# Mutational analysis of a minibinder against an Actinoplanes HxlR family regulator

The target is an HxlR family transcriptional regulator from Actinoplanes.

Target sequence: MAVTTKELCSVRRDVLGHVGGKWSSLVLILLETGPRRYSEIHRSSQINQRMLTLSLHQLERDGLVARSAGNTDYELTEAGRSLVEVIKSLISWTDRHYDHIVVSRDRHATATSNASAMSAGRDNSAM

Starting binder: SKASAILQIFKYALIFVESEKQGKNIFKELLKEAKKDPEAINSPEFKKLKKMFKERIEELKNQ

This is the structural model for those sequences.
């Protein structure tokens, strides 16, 4: 069965969203401890119910978590466990570049603040 | 080890803590899981992680 370019790109973006989404990432990491009921995930994560329900639905749709027949517990699938390792790799990448990112953020904030002050002064003279 | 694996899970979970209540509830889960394994609960890694959780929760309390 042929998959269109739009469908493939949509799946890629959805999965990237799971890695970059704080709700999906936390849910996946918590499930590494074993199967959990919805109420247990809600209590530990404190994700509001609407967002938690959406996140679990999307993770189930994409085959990253599952519930067995006759079982209400959510658990990681093999694909879900593999994706958690990708999340951990991204965190490791971030840790390696932490100092650079912080310096860059500080420099950007200083430059932005100076640009705003100059614009305010220039706008005053235009009045 | 299992003890090390459990502690690592919560070390990662701490990254996503953005409220005092969320932090306290995840910390309760860490304690629950660590108590199942005396090697984990008595480890220097657990003491360090517990401190990290307490510091993060205190940061969020003061926001």
């Amino acid at each position: 069965m042929a998959v269109t370019t739009k469908e493939l790109c949509s799946v890629r973006r959805d999965v990237l969203g799971h890695v970059g989404g704080k709700w999906s990432s936390l849910v996946l990491i918590l499930l590494e401890t074993g199967p959990r009921r919805y109420s247990e995930i809600h209590r530990s994560s404190q994700i509001n119910q609407r967002m938690l329900t959406l996140s679990l639905h999307q993770l189930e749709r994409d085959g990253l978590v599952a519930r067995s027949a006759g079982n209400t517990d959510y658990e990681l699938t093999e694909a879900g466990r593999s994706l958690v390792e990708v999340i951990k790799s991204l965190i490791s990448w971030t840790d390696r570049h932490y100092d650079h990112i912080v310096v860059s953020r500080d420099r950007h904030a200083t430059a932005t603040s100076n640009a705003s002050a100059m614009s305010a002064g220039r706008d005053n003279s235009a009045m | 080890s299992k003890a090390s694996a459990i502690l690592q899970i919560f070390k990662y979970a701490l990254i996503f803590v953005e409220s005092e209540k969320q932090g306290k509830n995840i910390f309760k889960e860490l304690l629950k899981e660590a108590k199942k394994d005396p090697e984990a609960i008595n480890s220097p890694e657990f003491k360090k992680l517990k401190k990290m959780f307490k510091e993060r929760i205190e940061e969020l309390k003061n926001q």

All structures and binding changes are computed from modelled interfaces, and none is measured.

## K28E/L30Y

Computed binding falls sharply with K28E/L30Y. Both positions lie in binder helix 2 and initially make no lasting contact with the target. E28 now forms a salt bridge with target R43, Y30 meets target L30, and binder K11 pairs with target D95. However, binder F10 leaves target T33 and binder I26 leaves target S44, which may offset these gains. The starting design remains the parent.

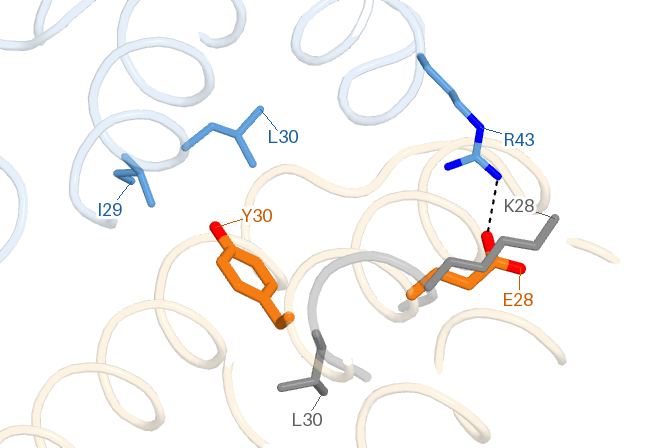
K28E/L30Y with target I29, L30 and R43, showing old side chains in gray, new ones in orange and target residues in blue. Only one of the repeated predictions is pictured each time, with dashes for its possible hydrogen bonds; the discussion ignores those that don't recur across predictions.

## I15F/E18D

I15F/E18D lowers computed binding substantially and is not retained. F15, in helix 1, touches target I91 as the isoleucine does, and D18, in the following loop, keeps the salt bridge to target K22. The losses occur elsewhere: binder F10 separates from target T33, and binder I26 from target L26 and S44. The bulkier ring or the shorter acid may shift how the helices sit.

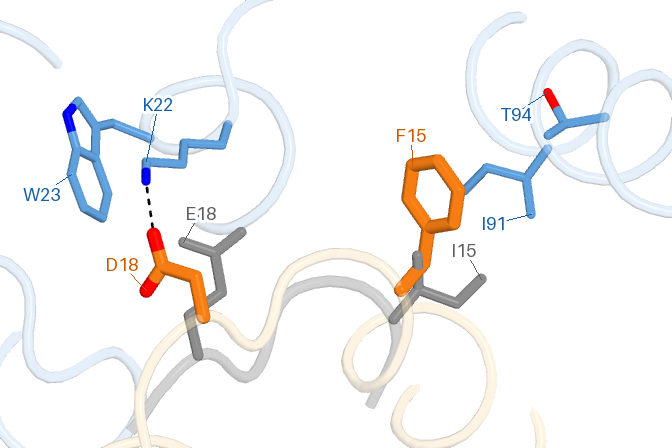
I15F/E18D with target K22, W23, I91 and T94.

## Q8S/I15V

Q8S/I15V leaves computed binding essentially unchanged, and the parent stays. Neither residue at binder position 8 engages the target here. V15 still reaches target I91, suggesting that a smaller branched hydrophobic side chain is enough.

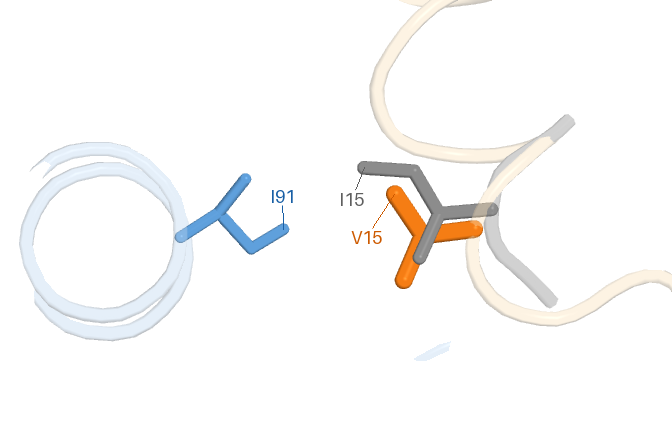
I15V with target I91.

## I9S/K21Q

Computed binding goes up with I9S/K21Q, which becomes the parent. In helix 1, I9 lies against target I29, E32 and T33, whereas S9 concentrates on E32 and hydrogen bonds to it. A hydroxyl plausibly suits this carboxylate better than a hydrocarbon does. In helix 2, Q21 keeps the lysine's contact with target Q46 while removing a positive charge. Either mutation could be responsible.

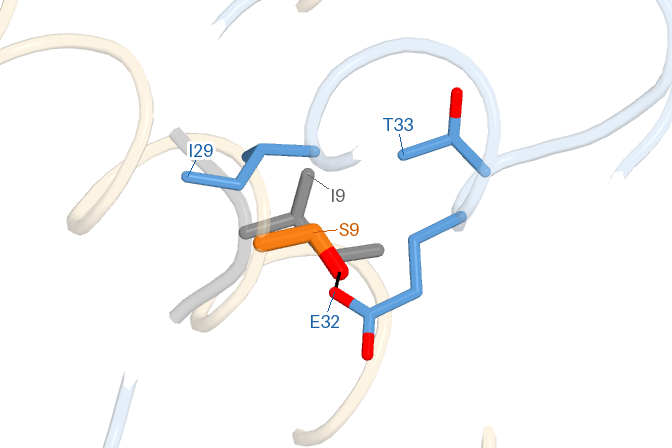
I9S with target I29, E32 and T33.

## Q22V/N25F

With Q22V/N25F, computed binding drops steeply, and the variant is discarded. In the parent, these helix 2 amides hydrogen bond to the target backbone, Q22 at S45 and N25 at R43. Valine and phenylalanine side chains cannot form such bonds, which may explain why the variant has no reliably predicted placement on the target.

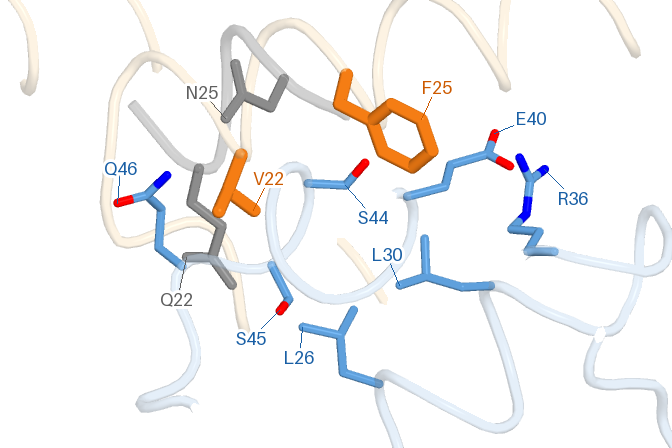
Q22V/N25F with nearby target residues, including L26, S44, S45 and Q46.

## A5K/K28E

A5K/K28E raises computed binding and is carried forward. Neither position, in helix 1 and helix 2 respectively, holds a persistent target contact before or after mutation, so the contacts do not explain the gain. K28E also occurs in the unfavorable K28E/L30Y variant, so its effect may depend on the surrounding sequence.

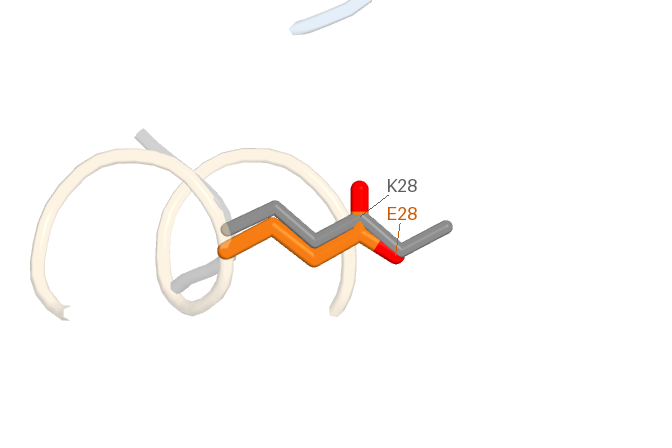
K28E, with no target residue close enough to be drawn.

## Y12D/F16L

A large decrease in computed binding follows Y12D/F16L, leaving the parent in place. Binder Y12 spans target I29, K88 and I91, while D12 reaches only I29. Binder F16 covers target K22, S25, L26 and I29, while L16 retains only S25 and L26. These helix 1 rings probably bury a largely nonpolar surface that the smaller replacements cannot cover.

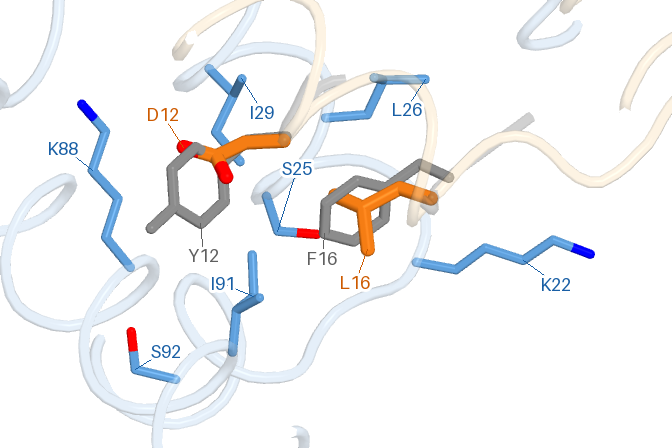
Y12D/F16L with target K22, S25, L26, I29, K88, I91 and S92.

## Q22F/K32I

Q22F/K32I sends computed binding far down and is set aside. F22 touches target L26, S44, S45 and Q46 but gives up the hydrogen bond to the S45 backbone. Binder N25 also loses its packing with target R43, although binder Q8 gains a hydrogen bond to target K88. Binder position 32 stays off the interface. Broader nonpolar contact at position 22 appears not to replace the glutamine.

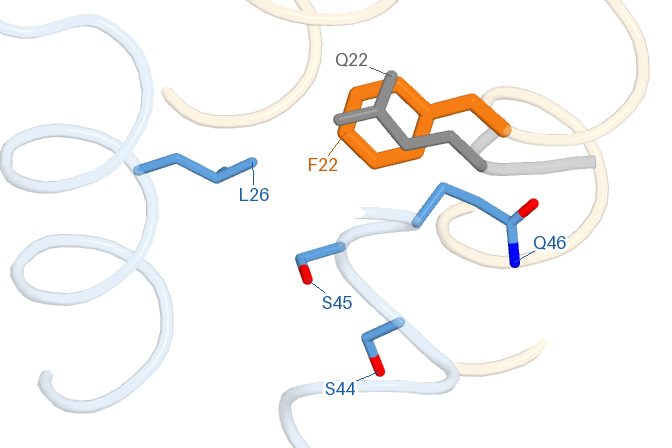
Q22F with target L26, S44, S45 and Q46.

## Q22M/E29F

Computed binding goes down with Q22M/E29F, and the parent is kept. M22 rests against target L26, S45 and Q46, again without the backbone hydrogen bond. Further along helix 2, F29 exchanges the glutamate's salt bridge to target R36 for packing against R36 and S44, and binder E33 takes over the charge pairing. With that bridge replaced, position 22 is the likelier source of the decrease.

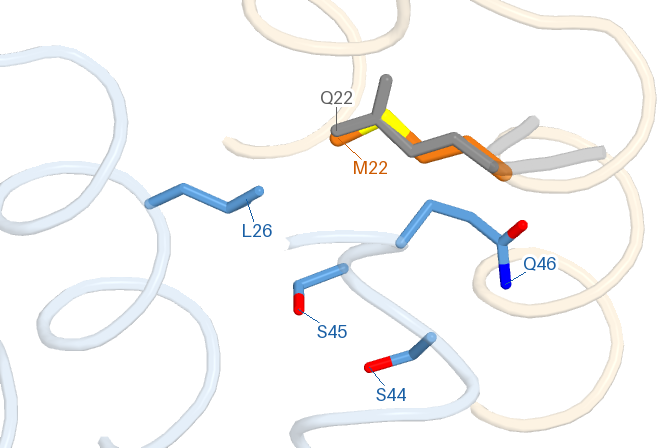
Q22M with target L26, S44, S45 and Q46.

## F10L/Q21E

F10L/Q21E reduces computed binding considerably and is not adopted. In helix 1, L10 no longer reaches target T33, while E21 still touches target Q46. Several contacts appear elsewhere, including binder I26 with target L26, so the contacts account poorly for so large a drop. The lost ring or the added negative charge could contribute.

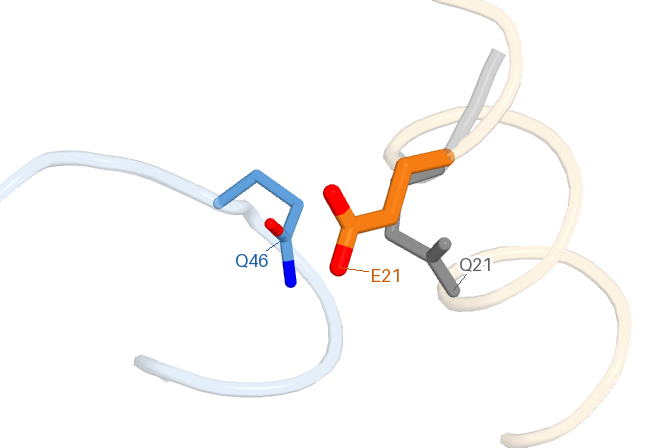
Q21E with target Q46.

## Y12D/Q22Y

For Y12D/Q22Y, computed binding is far below that of the parent, which stays. The model cannot place this variant on the target with confidence. It removes both the ring that covers target I29, K88 and I91 and the amide that bonds to the target S45 backbone, probably weakening the hold of both helices at once.

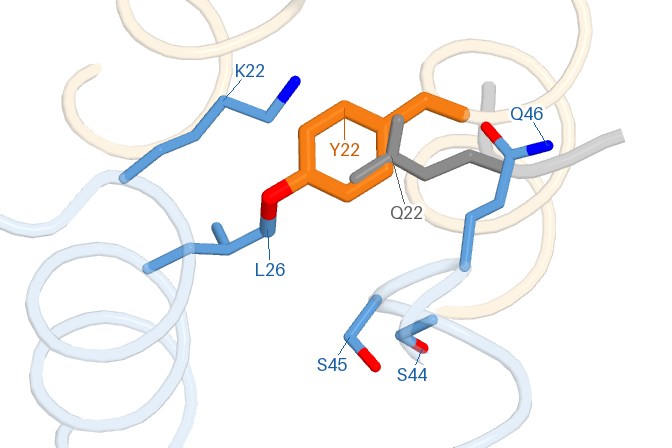
Q22Y with target K22, L26, S44, S45 and Q46.

## Y12Q/K32P

Computed binding declines strongly with Y12Q/K32P, which is dropped. Q12 hydrogen bonds to target S25 and touches target I29, I87 and I91 in a shifted pose. Binder K5 and Q8 now engage target K88, but binder F10, F16 and Q22 lose packing with target T33, I29 and S45, respectively. P32 does not touch the target, yet proline may distort helix 2, so the cost cannot be assigned to Y12Q alone.

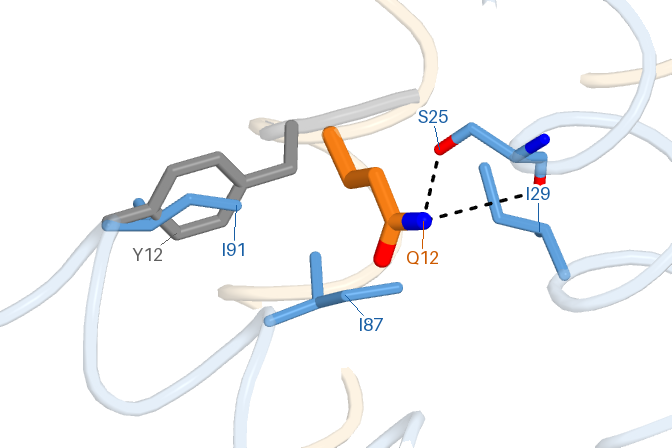
Y12Q with target S25, I29, I87 and I91, the old binder overlaid on the new pose.

## E29F/L30Y

E29F/L30Y increases computed binding and becomes the parent. F29 trades the salt bridge to target R36 for contact with target L30, R36 and S44. Y30 also reaches target L30, with which the original leucine makes no lasting contact. The adjacent rings plausibly bury this nonpolar side chain together.

Helix 1 adjusts as well: K5 meets target E32, Q8 hydrogen bonds to target K88, and S9 moves its hydrogen bond from target E32 to the backbone of target I29. Binder F10 and Q22 lose packing with target T33 and S45, although Q22 keeps its hydrogen bond. Each mutation appears earlier in an unfavorable variant, so the benefit may require the pair or this background.

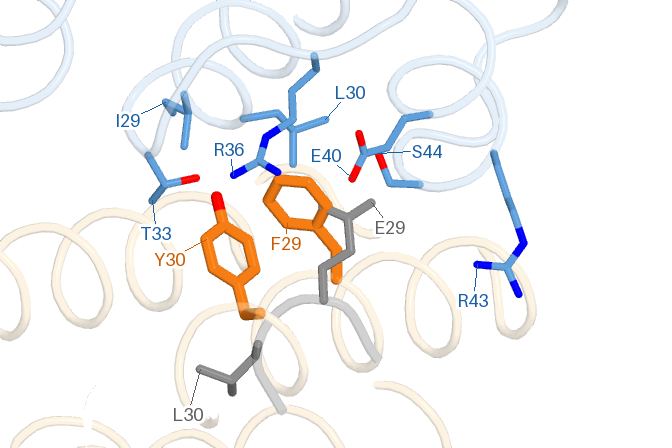
E29F/L30Y with nearby target residues, including L30, R36 and S44.

## F16Y/E33N

Computed binding holds steady with F16Y/E33N, so the parent is unchanged. Y16 covers the same target residues as F16, namely K22, S25, L26 and I29, consistent with the ring being the important feature. In helix 2, N33 replaces the salt bridge to target R36 with a hydrogen bond, and binder F29 and Y30 gain contact with target T33.

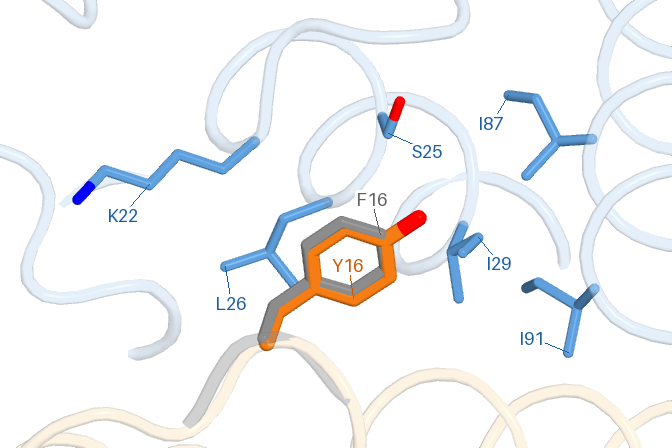
F16Y with target K22, S25, L26, I29, I87 and I91.

## Y12Q/Q22N

Y12Q/Q22N causes a large fall in computed binding and is not carried forward. Q12 still touches target K88 and I91 and adds I29, but a flexible amide probably buries this surface less well than a ring. N22, one methylene shorter than glutamine, stays beside target Q46 and loses the hydrogen bond to the target S45 backbone.

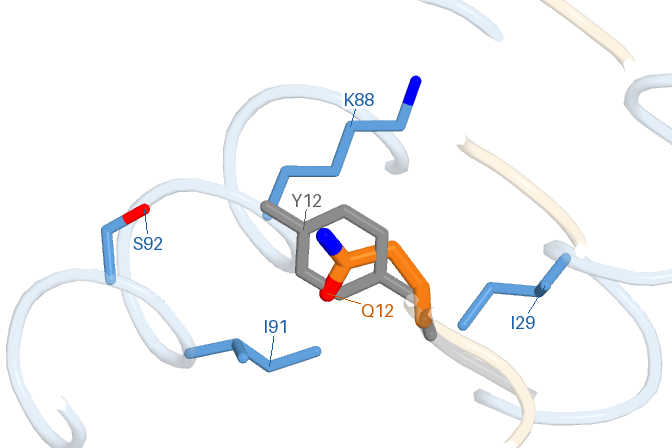
Y12Q with target I29, K88, I91 and S92.

## Q8S/F29M

Q8S/F29M has little effect on computed binding, and the parent stands. S8 preserves the hydrogen bond to target K88. M29 keeps contact with target L30 and R36 but not S44, which binder I26 now touches. A flexible nonpolar side chain thus appears to serve about as well as a ring at binder position 29.

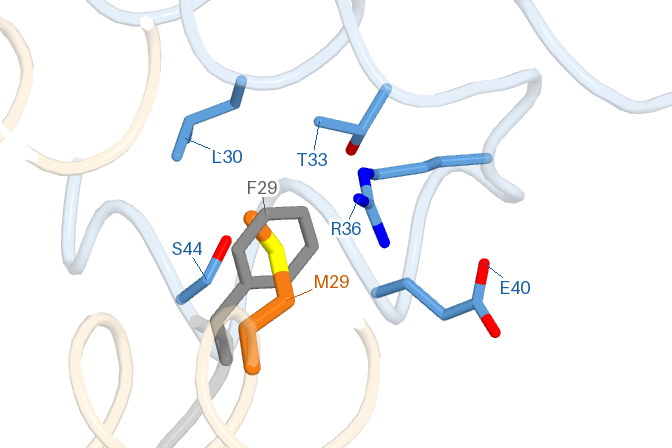
F29M with target L30, T33, R36, E40 and S44.

## F16N/Q22N

Computed binding is much lower with F16N/Q22N, which is not kept. N16 touches target K22 and L26 but leaves S25 and I29, and binder Y12 loses target K88. New polar contacts, such as binder K11 with target D95, do not compensate. N22 retains the hydrogen bond to the target S45 backbone here, so the missing ring at position 16 is the more likely cause, although the mutations are not separated.

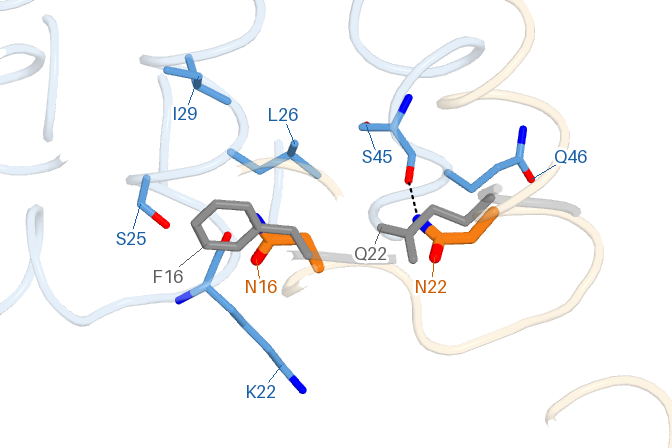
F16N/Q22N with target K22, S25, L26, I29, S45 and Q46.

## K54E/N62Q

K54E/N62Q gives about the same computed binding as the parent, which is retained. Both positions lie in helix 4 and stay clear of the target, so even a charge reversal seems to matter little there. The contact between binder K5 and target E32 disappears without evident cost.

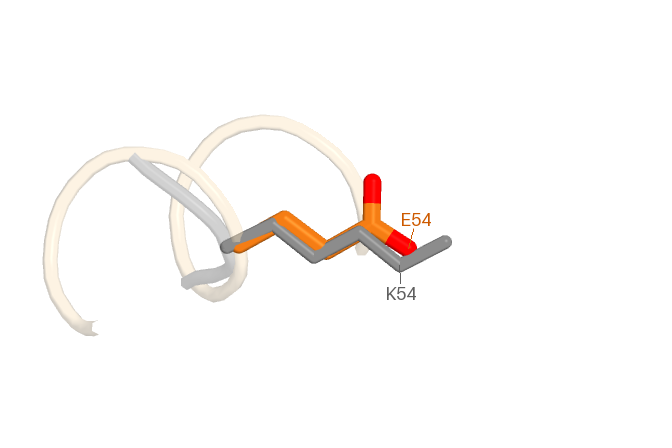
K54E, with no target residue near enough to be drawn.

## Q21A/F29Y

Computed binding hardly moves with Q21A/F29Y, and the parent again stays. Binder position 21 only grazes target Q46 with either side chain. Y29 adds hydrogen bonds to target T33, R36 and the L30 backbone, and reaches target E40, while binder N25 loses its bond to the target R43 backbone. These changes may cancel, or the cost of stripping water from the hydroxyl may offset its new bonds.

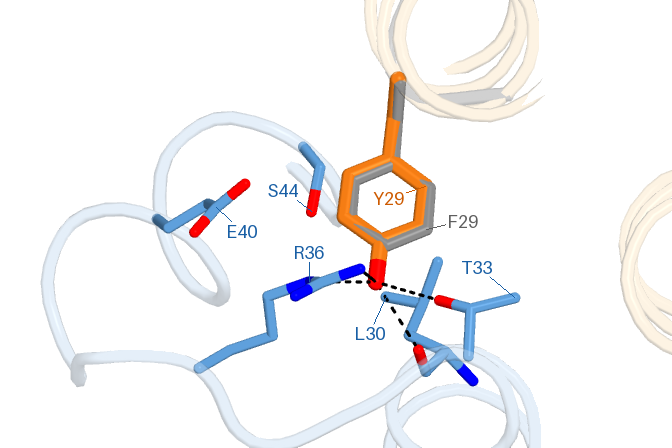
Q21A/F29Y, focused on F29Y, with target L30, T33, R36, E40 and S44.

## Final design

The best design overall is the E29F/L30Y variant, which carries A5K/I9S/K21Q/K28E/E29F/L30Y relative to the start. Its computed binding is far higher than the starting design's, and its interface is predicted with confidence.

Final binder: SKASKILQSFKYALIFVESEQQGKNIFEFYLKEAKKDPEAINSPEFKKLKKMFKERIEELKNQ

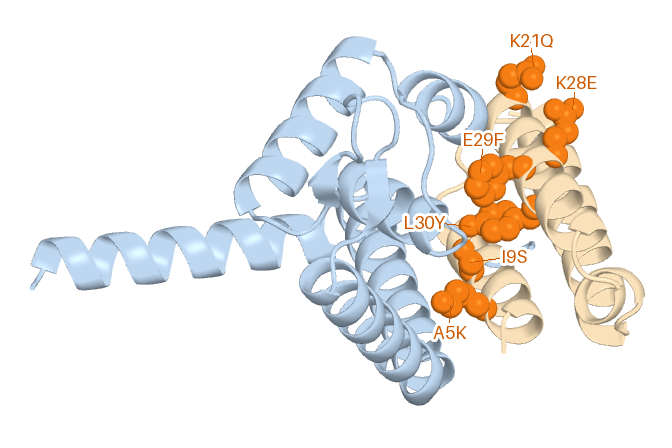
The final complex, with the target in pale blue, the binder in pale orange and side chains that differ from the start as orange spheres.

## Predicted preferences of the target

In binder helix 1, the predictions favor aromatic side chains at positions 12 and 16. Y12 lies against target K88 and I91, and phenylalanine or tyrosine at 16 covers target K22, S25, L26 and I29. Isoleucine or valine at 15 suits target I91, and serine at 9 is compatible with target I29 and E32.

In helix 2, the predictions favor Q22 and N25, which hydrogen bond to the target backbone at S45 and R43, although N25 is replaced only alongside Q22. Binder I26 meets target L26. Phenylalanine, methionine or tyrosine at 29, together with Y30, covers target L30. Around this core, binder E18, E28 and E33 pair with target K22, R43 and R36, respectively, though asparagine is tolerated at 33. Binder K36 remains near the like-charged target R36, a possible liability that no variant mutates.

The predictions disfavor smaller, nonaromatic residues at 12 and 16 and every tested replacement of Q22. I15F/E18D and F10L/Q21E are also disfavored, for less clear reasons. Because all variants carry paired mutations, these position-level preferences remain inferences.